Biochemist: A histidine sits in a loop near the target's C-terminus, beside a patch of leucines and isoleucines. What are we working with?

Structural biologist: The target is a Spo0A C-terminal domain-containing protein from Eubacteriales, possibly just one domain of it, and the binder is a 63-residue minibinder. Every structure and outcome here is computed, with no experimental confirmation.

Biochemist: The target sequence is: MMTNKIYGLLSSLGITANYAGFFYVADAVSMAFSDTGNLLLVTKRLYPQIAKRYNTSAKNVERNIRTIINVAWENNPQLLVDLAQNPLPCKPTPSEFIAILTISLLHSESA

The starting binder is: DSDDFARNLKRLFRSSKGGKSRGDIIDIIFDIIDYAENNDDDEEVEEELIKFIVEALKEFRKQ

Structure prediction before any mutation:
Amino acid sequence: MMTNKIYGLLSSLGITANYAGFFYVADAVSMAFSDTGNLLLVTKRLYPQIAKRYNTSAKNVERNIRTIINVAWENNPQLLVDLAQNPLPCKPTPSEFIAILTISLLHSESA
Amino acid sequence: DSDDFARNLKRLFRSSKGGKSRGDIIDIIFDIIDYAENNDDDEEVEEELIKFIVEALKEFRKQ
């Protein structure tokens, strides 16, 4: 369902399932797509749930998501700008990154 | 100051009368997200900001 579209976006950014952050971002985006209020306070609301699911810490979740963002920014920063539908003057934060992906998917579903 | 922030954002969004571009709506959403991640607001303010995010995304999808 939505999971395959999320995986496709991550793949286009050069992110593969070899990264732990691949699954963390996919879960975060899925939660935010299902309930867009989850875009607020990602650190406070989403990270603990993801950490519990993968038997790890919220700090580790954030670290691995930051790694994903570094890879994506290095491989295809223009795609991130295109997905954001807005200029990105610098590398997005984890919360901004999750919002970019979620908003992109919400936009494509409304077509 | 968090109550003032939320009220100011609602006023700004409402005053646009639907003349906001999609880029403008995205800017507002990022400002709210970044604000909330850097501030420790009470639950009432957080719930108001959540409602505002949902409304902003609803307006974005109309564009």

We compare each step with the reference, the best design so far. First come Arg22Gln and Ala36Val in binder helix 2. Arg22 hydrogen-bonds to target His107, and Ala36 rests on target Leu40. Is the variant an improvement?

Structural biologist: Yes, a predicted improvement, and it becomes the reference. Gln22 hydrogen-bonds to the target's Leu83 backbone and lies against its Gln85 and Ile103, while Val36 keeps the old contact. Binder Gly23 gains a backbone bond to target Asn86, and a like-charge approach between binder Asp34 and target Glu96 disappears. Closer seating may explain the gain, but neither substitution can take sole credit.

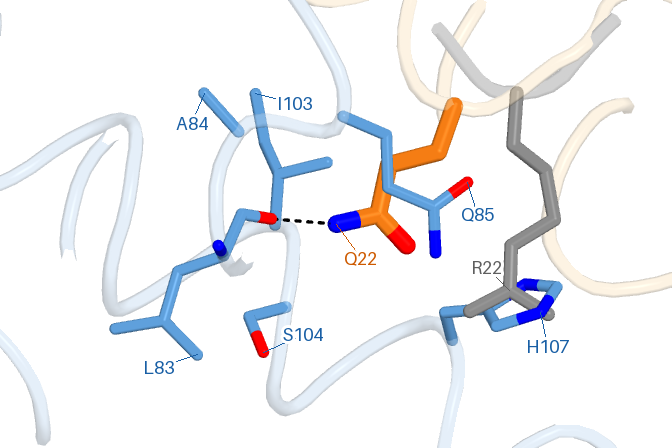
Arg22Gln near target Leu83, Gln85 and His107, with the old side chain gray, the new one orange and target residues blue. Dashes in these pictures mark polar contacts in a single prediction; only those that persist from model to model count as bonds in the text.

Biochemist: Phe30Tyr and Leu57Met. Phe30, in helix 2, contacts target Leu88, Glu96 and Ile100; Leu57, in helix 3, contacts target Thr36 and Leu106. Is binding preserved, improved or reduced?

Structural biologist: Greatly reduced, in the prediction. Met57 keeps the same partners, but Tyr30 shifts to hydrogen-bond with the target's Ala84 backbone, and binder Gln22 and Gly23 lose their new bonds. Accommodating the hydroxyl may displace helix 2.

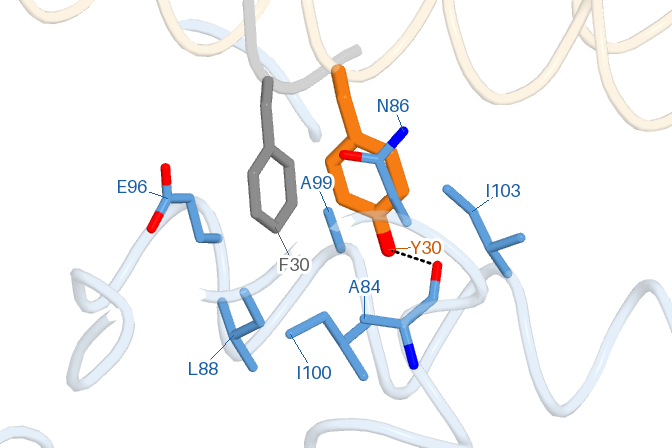
Phe30Tyr among target Ala84, Leu88, Glu96 and Ile100.

Biochemist: Say we pair Phe30Tyr with Ile29Val, whose isoleucine leans on target Ile103. Gain, loss or no real change?

Structural biologist: A predicted loss. Val29 only grazes that isoleucine, and Tyr30 again leaves target Leu88 and Glu96. The same bonds from binder Gln22 and Gly23 vanish, which points toward the shared tyrosine.

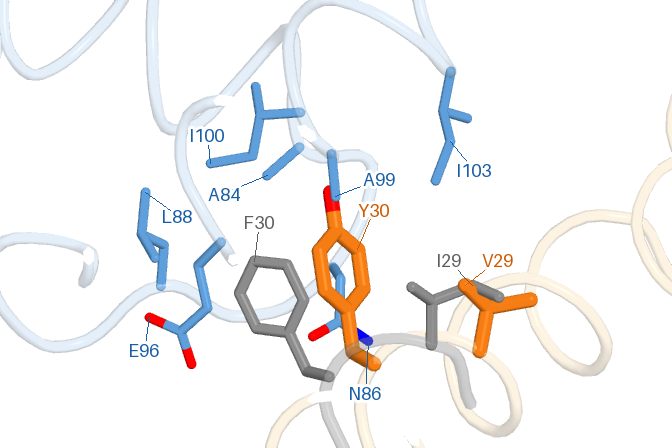
Phe30Tyr and Ile29Val near target Asn86, Ile100 and Ile103.

Biochemist: Ile26Leu with Phe30Asn. Ile26 nestles against target Ala84, Ile100 and Ile103, a helical turn from Phe30. Stronger or weaker?

Structural biologist: Far weaker, by prediction, with no reliable placement of the binder. Replacing the ring with a small amide while reshaping its neighbor probably leaves this nonpolar patch poorly covered.

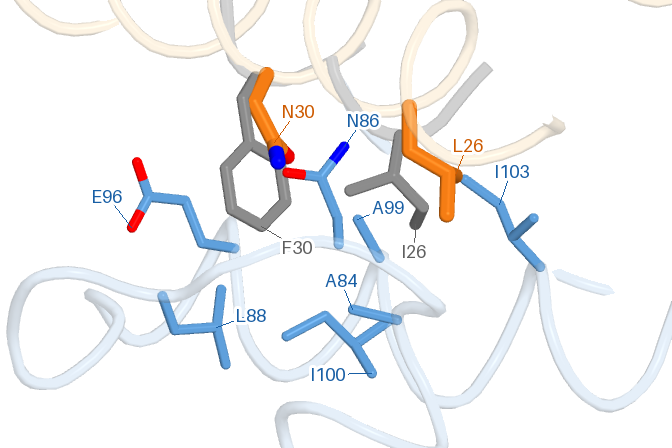
Ile26Leu and Phe30Asn, overlaid on the earlier pose, near target Ala84, Ile100 and Ile103.

Biochemist: In helix 3, Glu46Gly and Ile50Leu. Glu46 forms a salt bridge with target Lys44, and Ile50 fits against target Gly37, Leu40 and Leu41. An improvement?

Structural biologist: No, a large predicted step backward. The salt bridge is gone, and Leu50 moves toward target Thr36 and Leu39, keeping only Leu40 of its old partners. Glycine also tends to destabilize helices, so several causes are plausible.

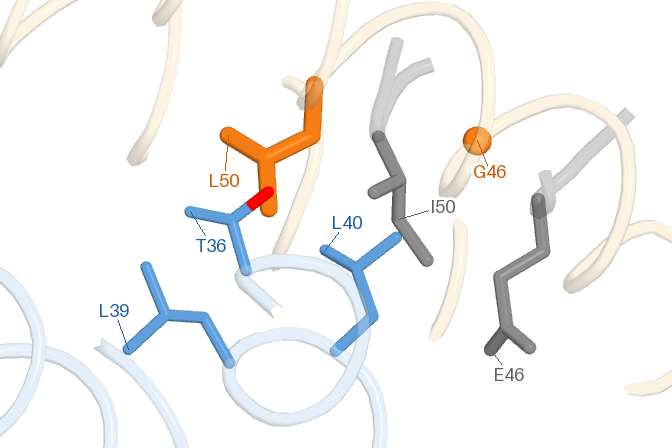
Ile50Leu and Glu46Gly near target Thr36, Leu39 and Leu40.

Biochemist: What about Ile50Phe alone, at that same spot: preserved, improved or reduced?

Structural biologist: Predicted binding is sharply reduced, and the binder's position becomes uncertain. The ring is probably too bulky for a surface that suits isoleucine's compact, branched shape.

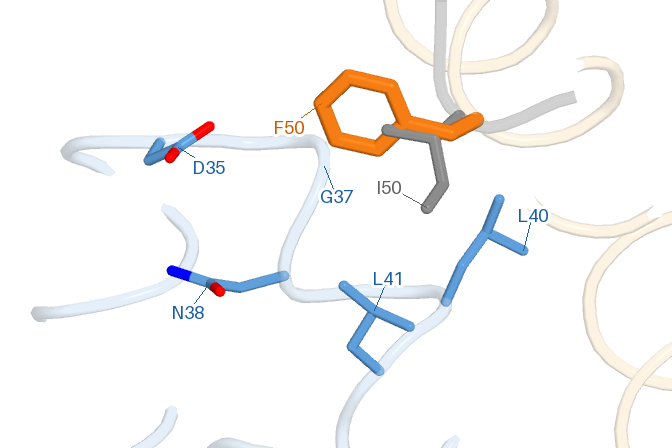
Ile50Phe near target Gly37, Leu40 and Leu41.

Biochemist: Say we introduce Ile53Thr in helix 3, where the isoleucine touches target Leu40. Gain, loss or no real change?

Structural biologist: A predicted gain, giving a new reference. Thr53 only brushes target Thr36 and Leu40, but binder Leu57 and Phe60 now reach target Ile103, and binder Gln22 meets target Ser104. A smaller side chain that keeps the branching may let the helix settle closer.

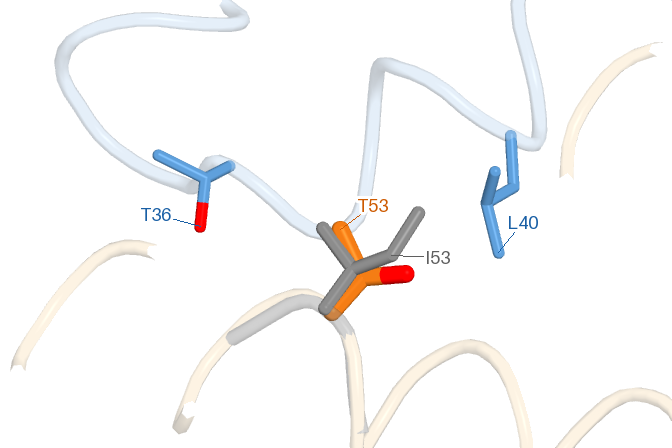
Ile53Thr beside target Thr36 and Leu40.

Biochemist: Ile25Glu, in helix 2. Ile25 now has only slight contact with target Ile103. Stronger or weaker?

Structural biologist: Much weaker, as modelled. Glu25 contacts target Ile103 and hydrogen-bonds to target His107, yet binder Leu57 and Phe60 lose their hold on that isoleucine. A charge beside this hydrophobic cluster probably costs more than the new bond returns.

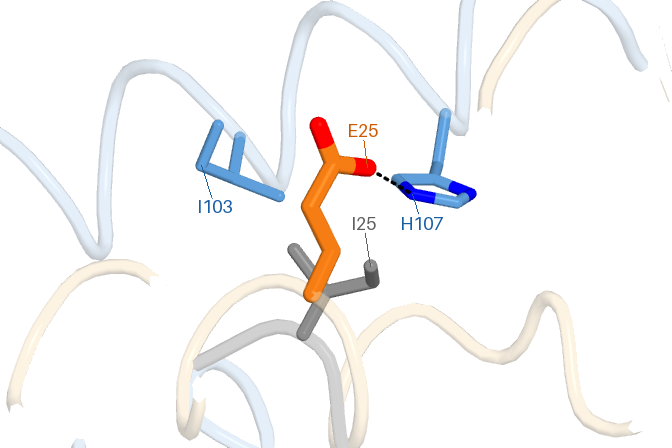
Ile25Glu beside target Ile103 and His107.

Biochemist: Thr53Phe with Phe60Tyr. Thr53 skims target Thr36 and Leu40. Phe60, late in helix 3, lies against target Ile103 and His107 and bonds to the histidine through its backbone. An improvement?

Structural biologist: No, a predicted step backward. Phe53 contacts target Leu39 and Leu40, and Tyr60 hydrogen-bonds to target His107, but binder Leu57 leaves target Ile103. Bulk at 53 may prop the helix away, though the two effects aren't separated.

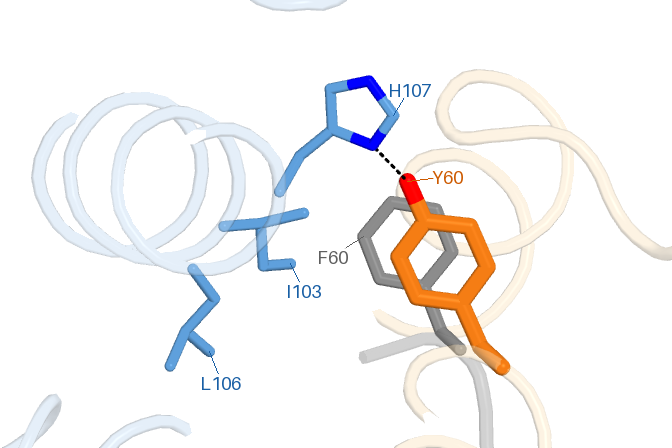
Phe60Tyr near target Ile103, Leu106 and His107.

Biochemist: Thr53Asn and Leu57His. Beyond Thr53's light contacts, Leu57 now spans target Thr36, Ile103 and Leu106. Preserved, improved or reduced?

Structural biologist: Heavily reduced, according to the prediction. Asn53 hydrogen-bonds to the target's Asp35 and Gly37 backbone, and His57 to its Ser34 backbone, while binder Ile50 loses target Leu40 and Leu41. The polar pair seems to draw helix 3 off its hydrophobic seat.

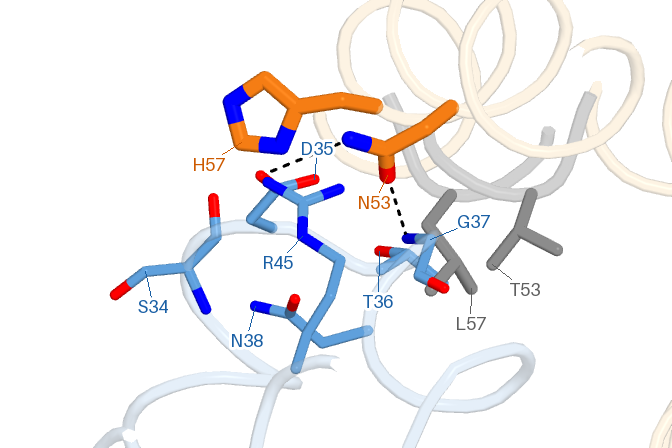
Leu57His and Thr53Asn near target Ser34, Asp35 and Gly37.

Biochemist: Say we combine Ile29Val with Arg61Ala. Ile29 sits on target Ile103. Arg61, near the end of helix 3, lies along target Phe33 and Leu106, with a backbone bond to target Ser110. Gain, loss or no real change?

Structural biologist: No real change is predicted, so the reference stays. Val29 still reaches target Ile103, while Ala61 hardly meets target Leu106. Valine appears tolerable, which strengthens the suspicion against Tyr30 earlier.

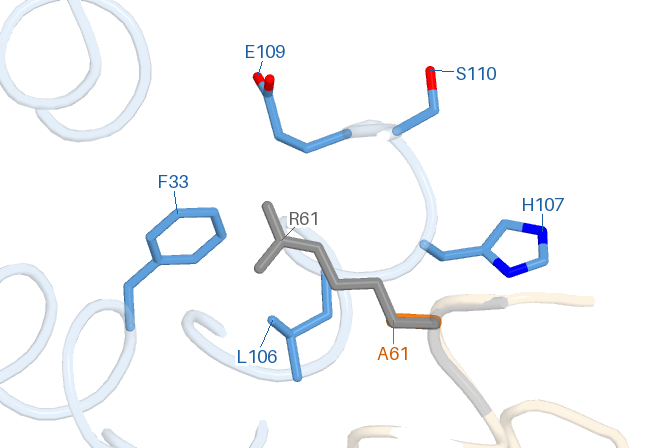
Arg61Ala near target Phe33, Leu106 and Ser110.

Biochemist: Ile33Tyr and Leu57Gln. Ile33, in helix 2, rests against target Ser95, and Leu57 covers target Thr36, Ile103 and Leu106. Stronger or weaker?

Structural biologist: Far weaker in the prediction, which finds no dependable pose. Tyrosine may crowd its site, and glutamine puts an amide on a mostly nonpolar surface. Either could be responsible.

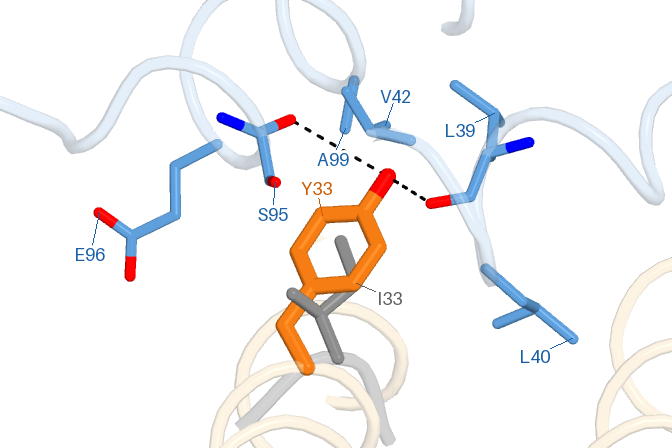
Ile33Tyr near target Leu39, Leu40 and Ser95.

Biochemist: Is Arg61Ala alone an improvement, with the arginine still against target Phe33 and Leu106?

Structural biologist: No, it's predicted to be on par, and we keep the reference. Ala61 just grazes target Leu106 and Ser110. The arginine's contacts, at the interface's edge, apparently contribute little in this design.

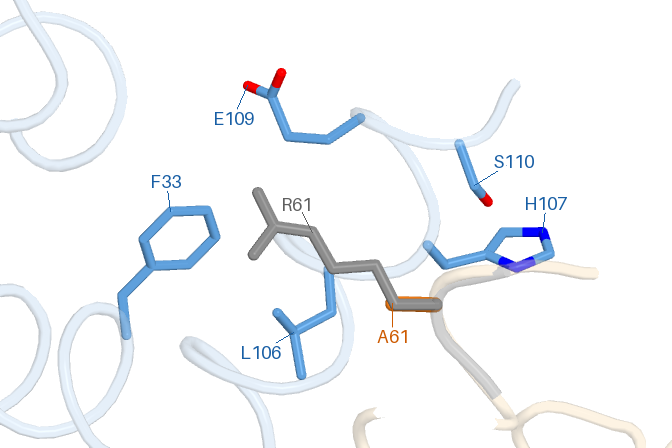
Arg61Ala alongside target Phe33, Leu106 and Ser110.

Biochemist: Asp27Lys with Phe60Tyr. Asp27, in helix 2, hydrogen-bonds to target Asn86, and Phe60 contacts target Ile103 and His107. Preserved, improved or reduced?

Structural biologist: Improved, as computed, and this becomes the reference. Lys27 scarcely touches target Asn86, while Tyr60 lies against target Leu106 and His107 and keeps the backbone bond. Binder Gly23 gains a backbone bond to target Gln85, and binder Arg61 bonds to the target's Leu106 backbone. Both helices may be seated better, although neither substitution is isolated. Tyrosine's presence here suggests that Phe53 drove the earlier loss.

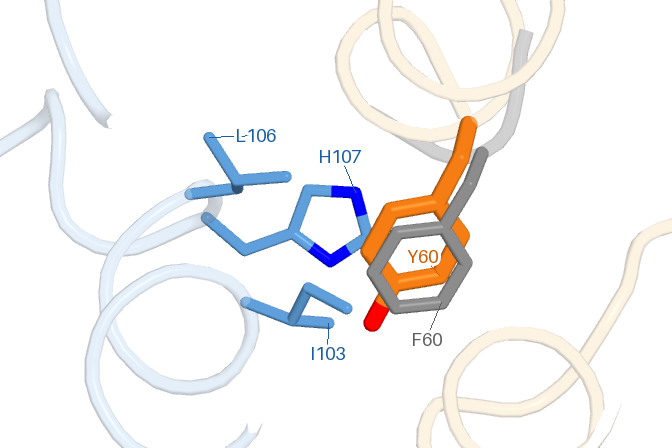
Phe60Tyr with target Ile103, Leu106 and His107.

Biochemist: Say we make Ile25Ser, where the isoleucine still just brushes target Ile103. Gain, loss or no real change?

Structural biologist: A large predicted loss. Ser25 touches just as lightly, so its own contact explains little, but binder Tyr60 and Arg61 lose their bonds to target His107 and Leu106. Since glutamate also fared badly, Ile25 may be supporting the binder's own helix packing.

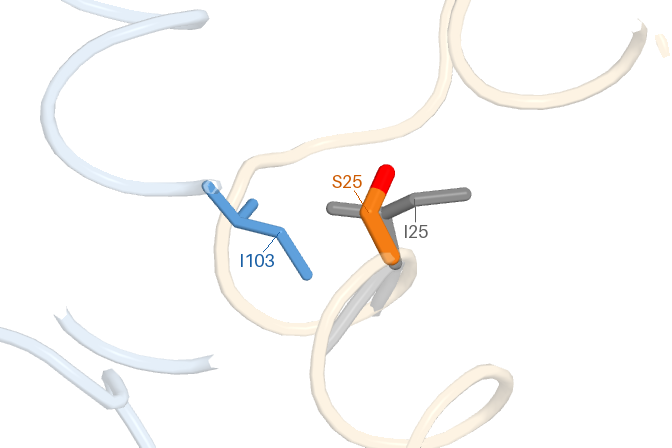
Ile25Ser beside target Ile103.

Biochemist: Ile32Leu with Arg61Ala. Ile32, in helix 2, contacts target Leu40, and Arg61 now bonds to the target's Leu106 backbone as well as lying along its Phe33 and Leu106. Stronger or weaker?

Structural biologist: Weaker, by prediction. Leu32 keeps its partner, but Ala61 loses that bond and most contact. Alanine was neutral before the bond existed, so either the arginine matters more now or leucine fits less well.

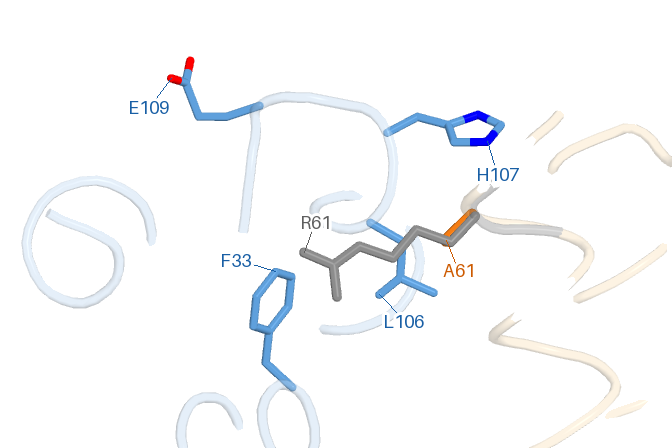
Arg61Ala near target Phe33, Leu106 and His107.

Biochemist: Ile25Ser with Glu46Phe, replacing the light contact with target Ile103 and the salt bridge to target Lys44. An improvement?

Structural biologist: No, the prediction is a long step backward. Ser25 has no stable target contact, Phe46 only skims target Leu40, and binder Ile50 loses target Leu41. Serine alone was already very costly, so the salt bridge's share is unclear.

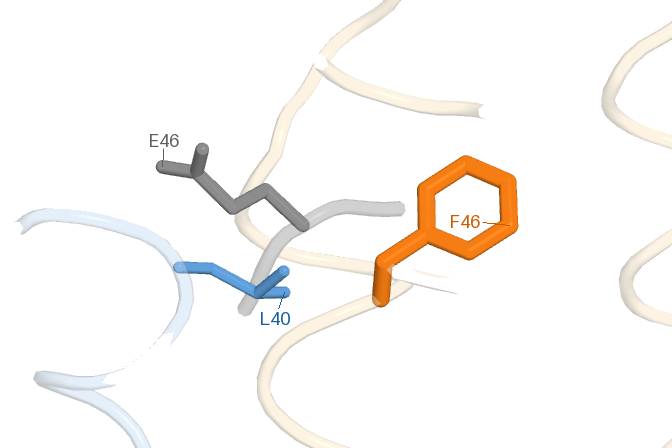
Glu46Phe beside target Leu40.

Biochemist: Which design comes out best overall?

Structural biologist: The one carrying Arg22Gln, Asp27Lys, Ala36Val, Ile53Thr and Phe60Tyr. It is predicted to bind far better than the start, with a confidently modelled interface.

Its sequence is: DSDDFARNLKRLFRSSKGGKSQGDIIKIIFDIIDYVENNDDDEEVEEELIKFTVEALKEYRKQ

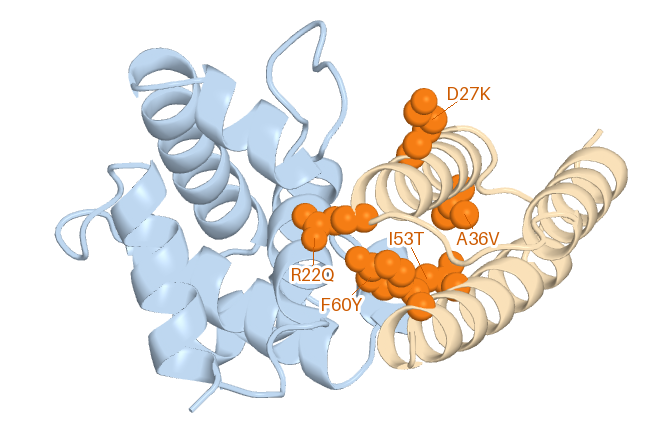
The final complex, with the target pale blue, the binder pale orange and side chains that differ from the start as orange spheres.

Biochemist: So what does this target want from a binder?

Structural biologist: The predictions favor hydrophobic coverage of two neighboring patches. Around target Ile100, Ile103 and Leu106, that comes from binder Ile26, Phe30 and Leu57, with isoleucine or valine at 29 and an aromatic ring at 60. Around target Leu40 and Leu41, it comes from binder Ile32 and Ile50, with a small threonine at 53 apparently leaving room for close approach. Binder Ile25 should stay despite its slight contact.

Polar groups suit the rim: binder Gln22 and Gly23 against the target's Leu83 to Asn86 stretch, binder Glu37 at target Ser95, binder Glu46 opposite target Lys44, and binder Arg61 at the target's Leu106 backbone.

The predictions argue against polar residues at binder position 25 and a large ring at 50. Less certainly, since these came paired with other substitutions, they disfavor a ring at 53, tyrosine or asparagine at 30, and polar residues at 57. Above all, avoid buying a new hydrogen bond at the expense of the hydrophobic fit.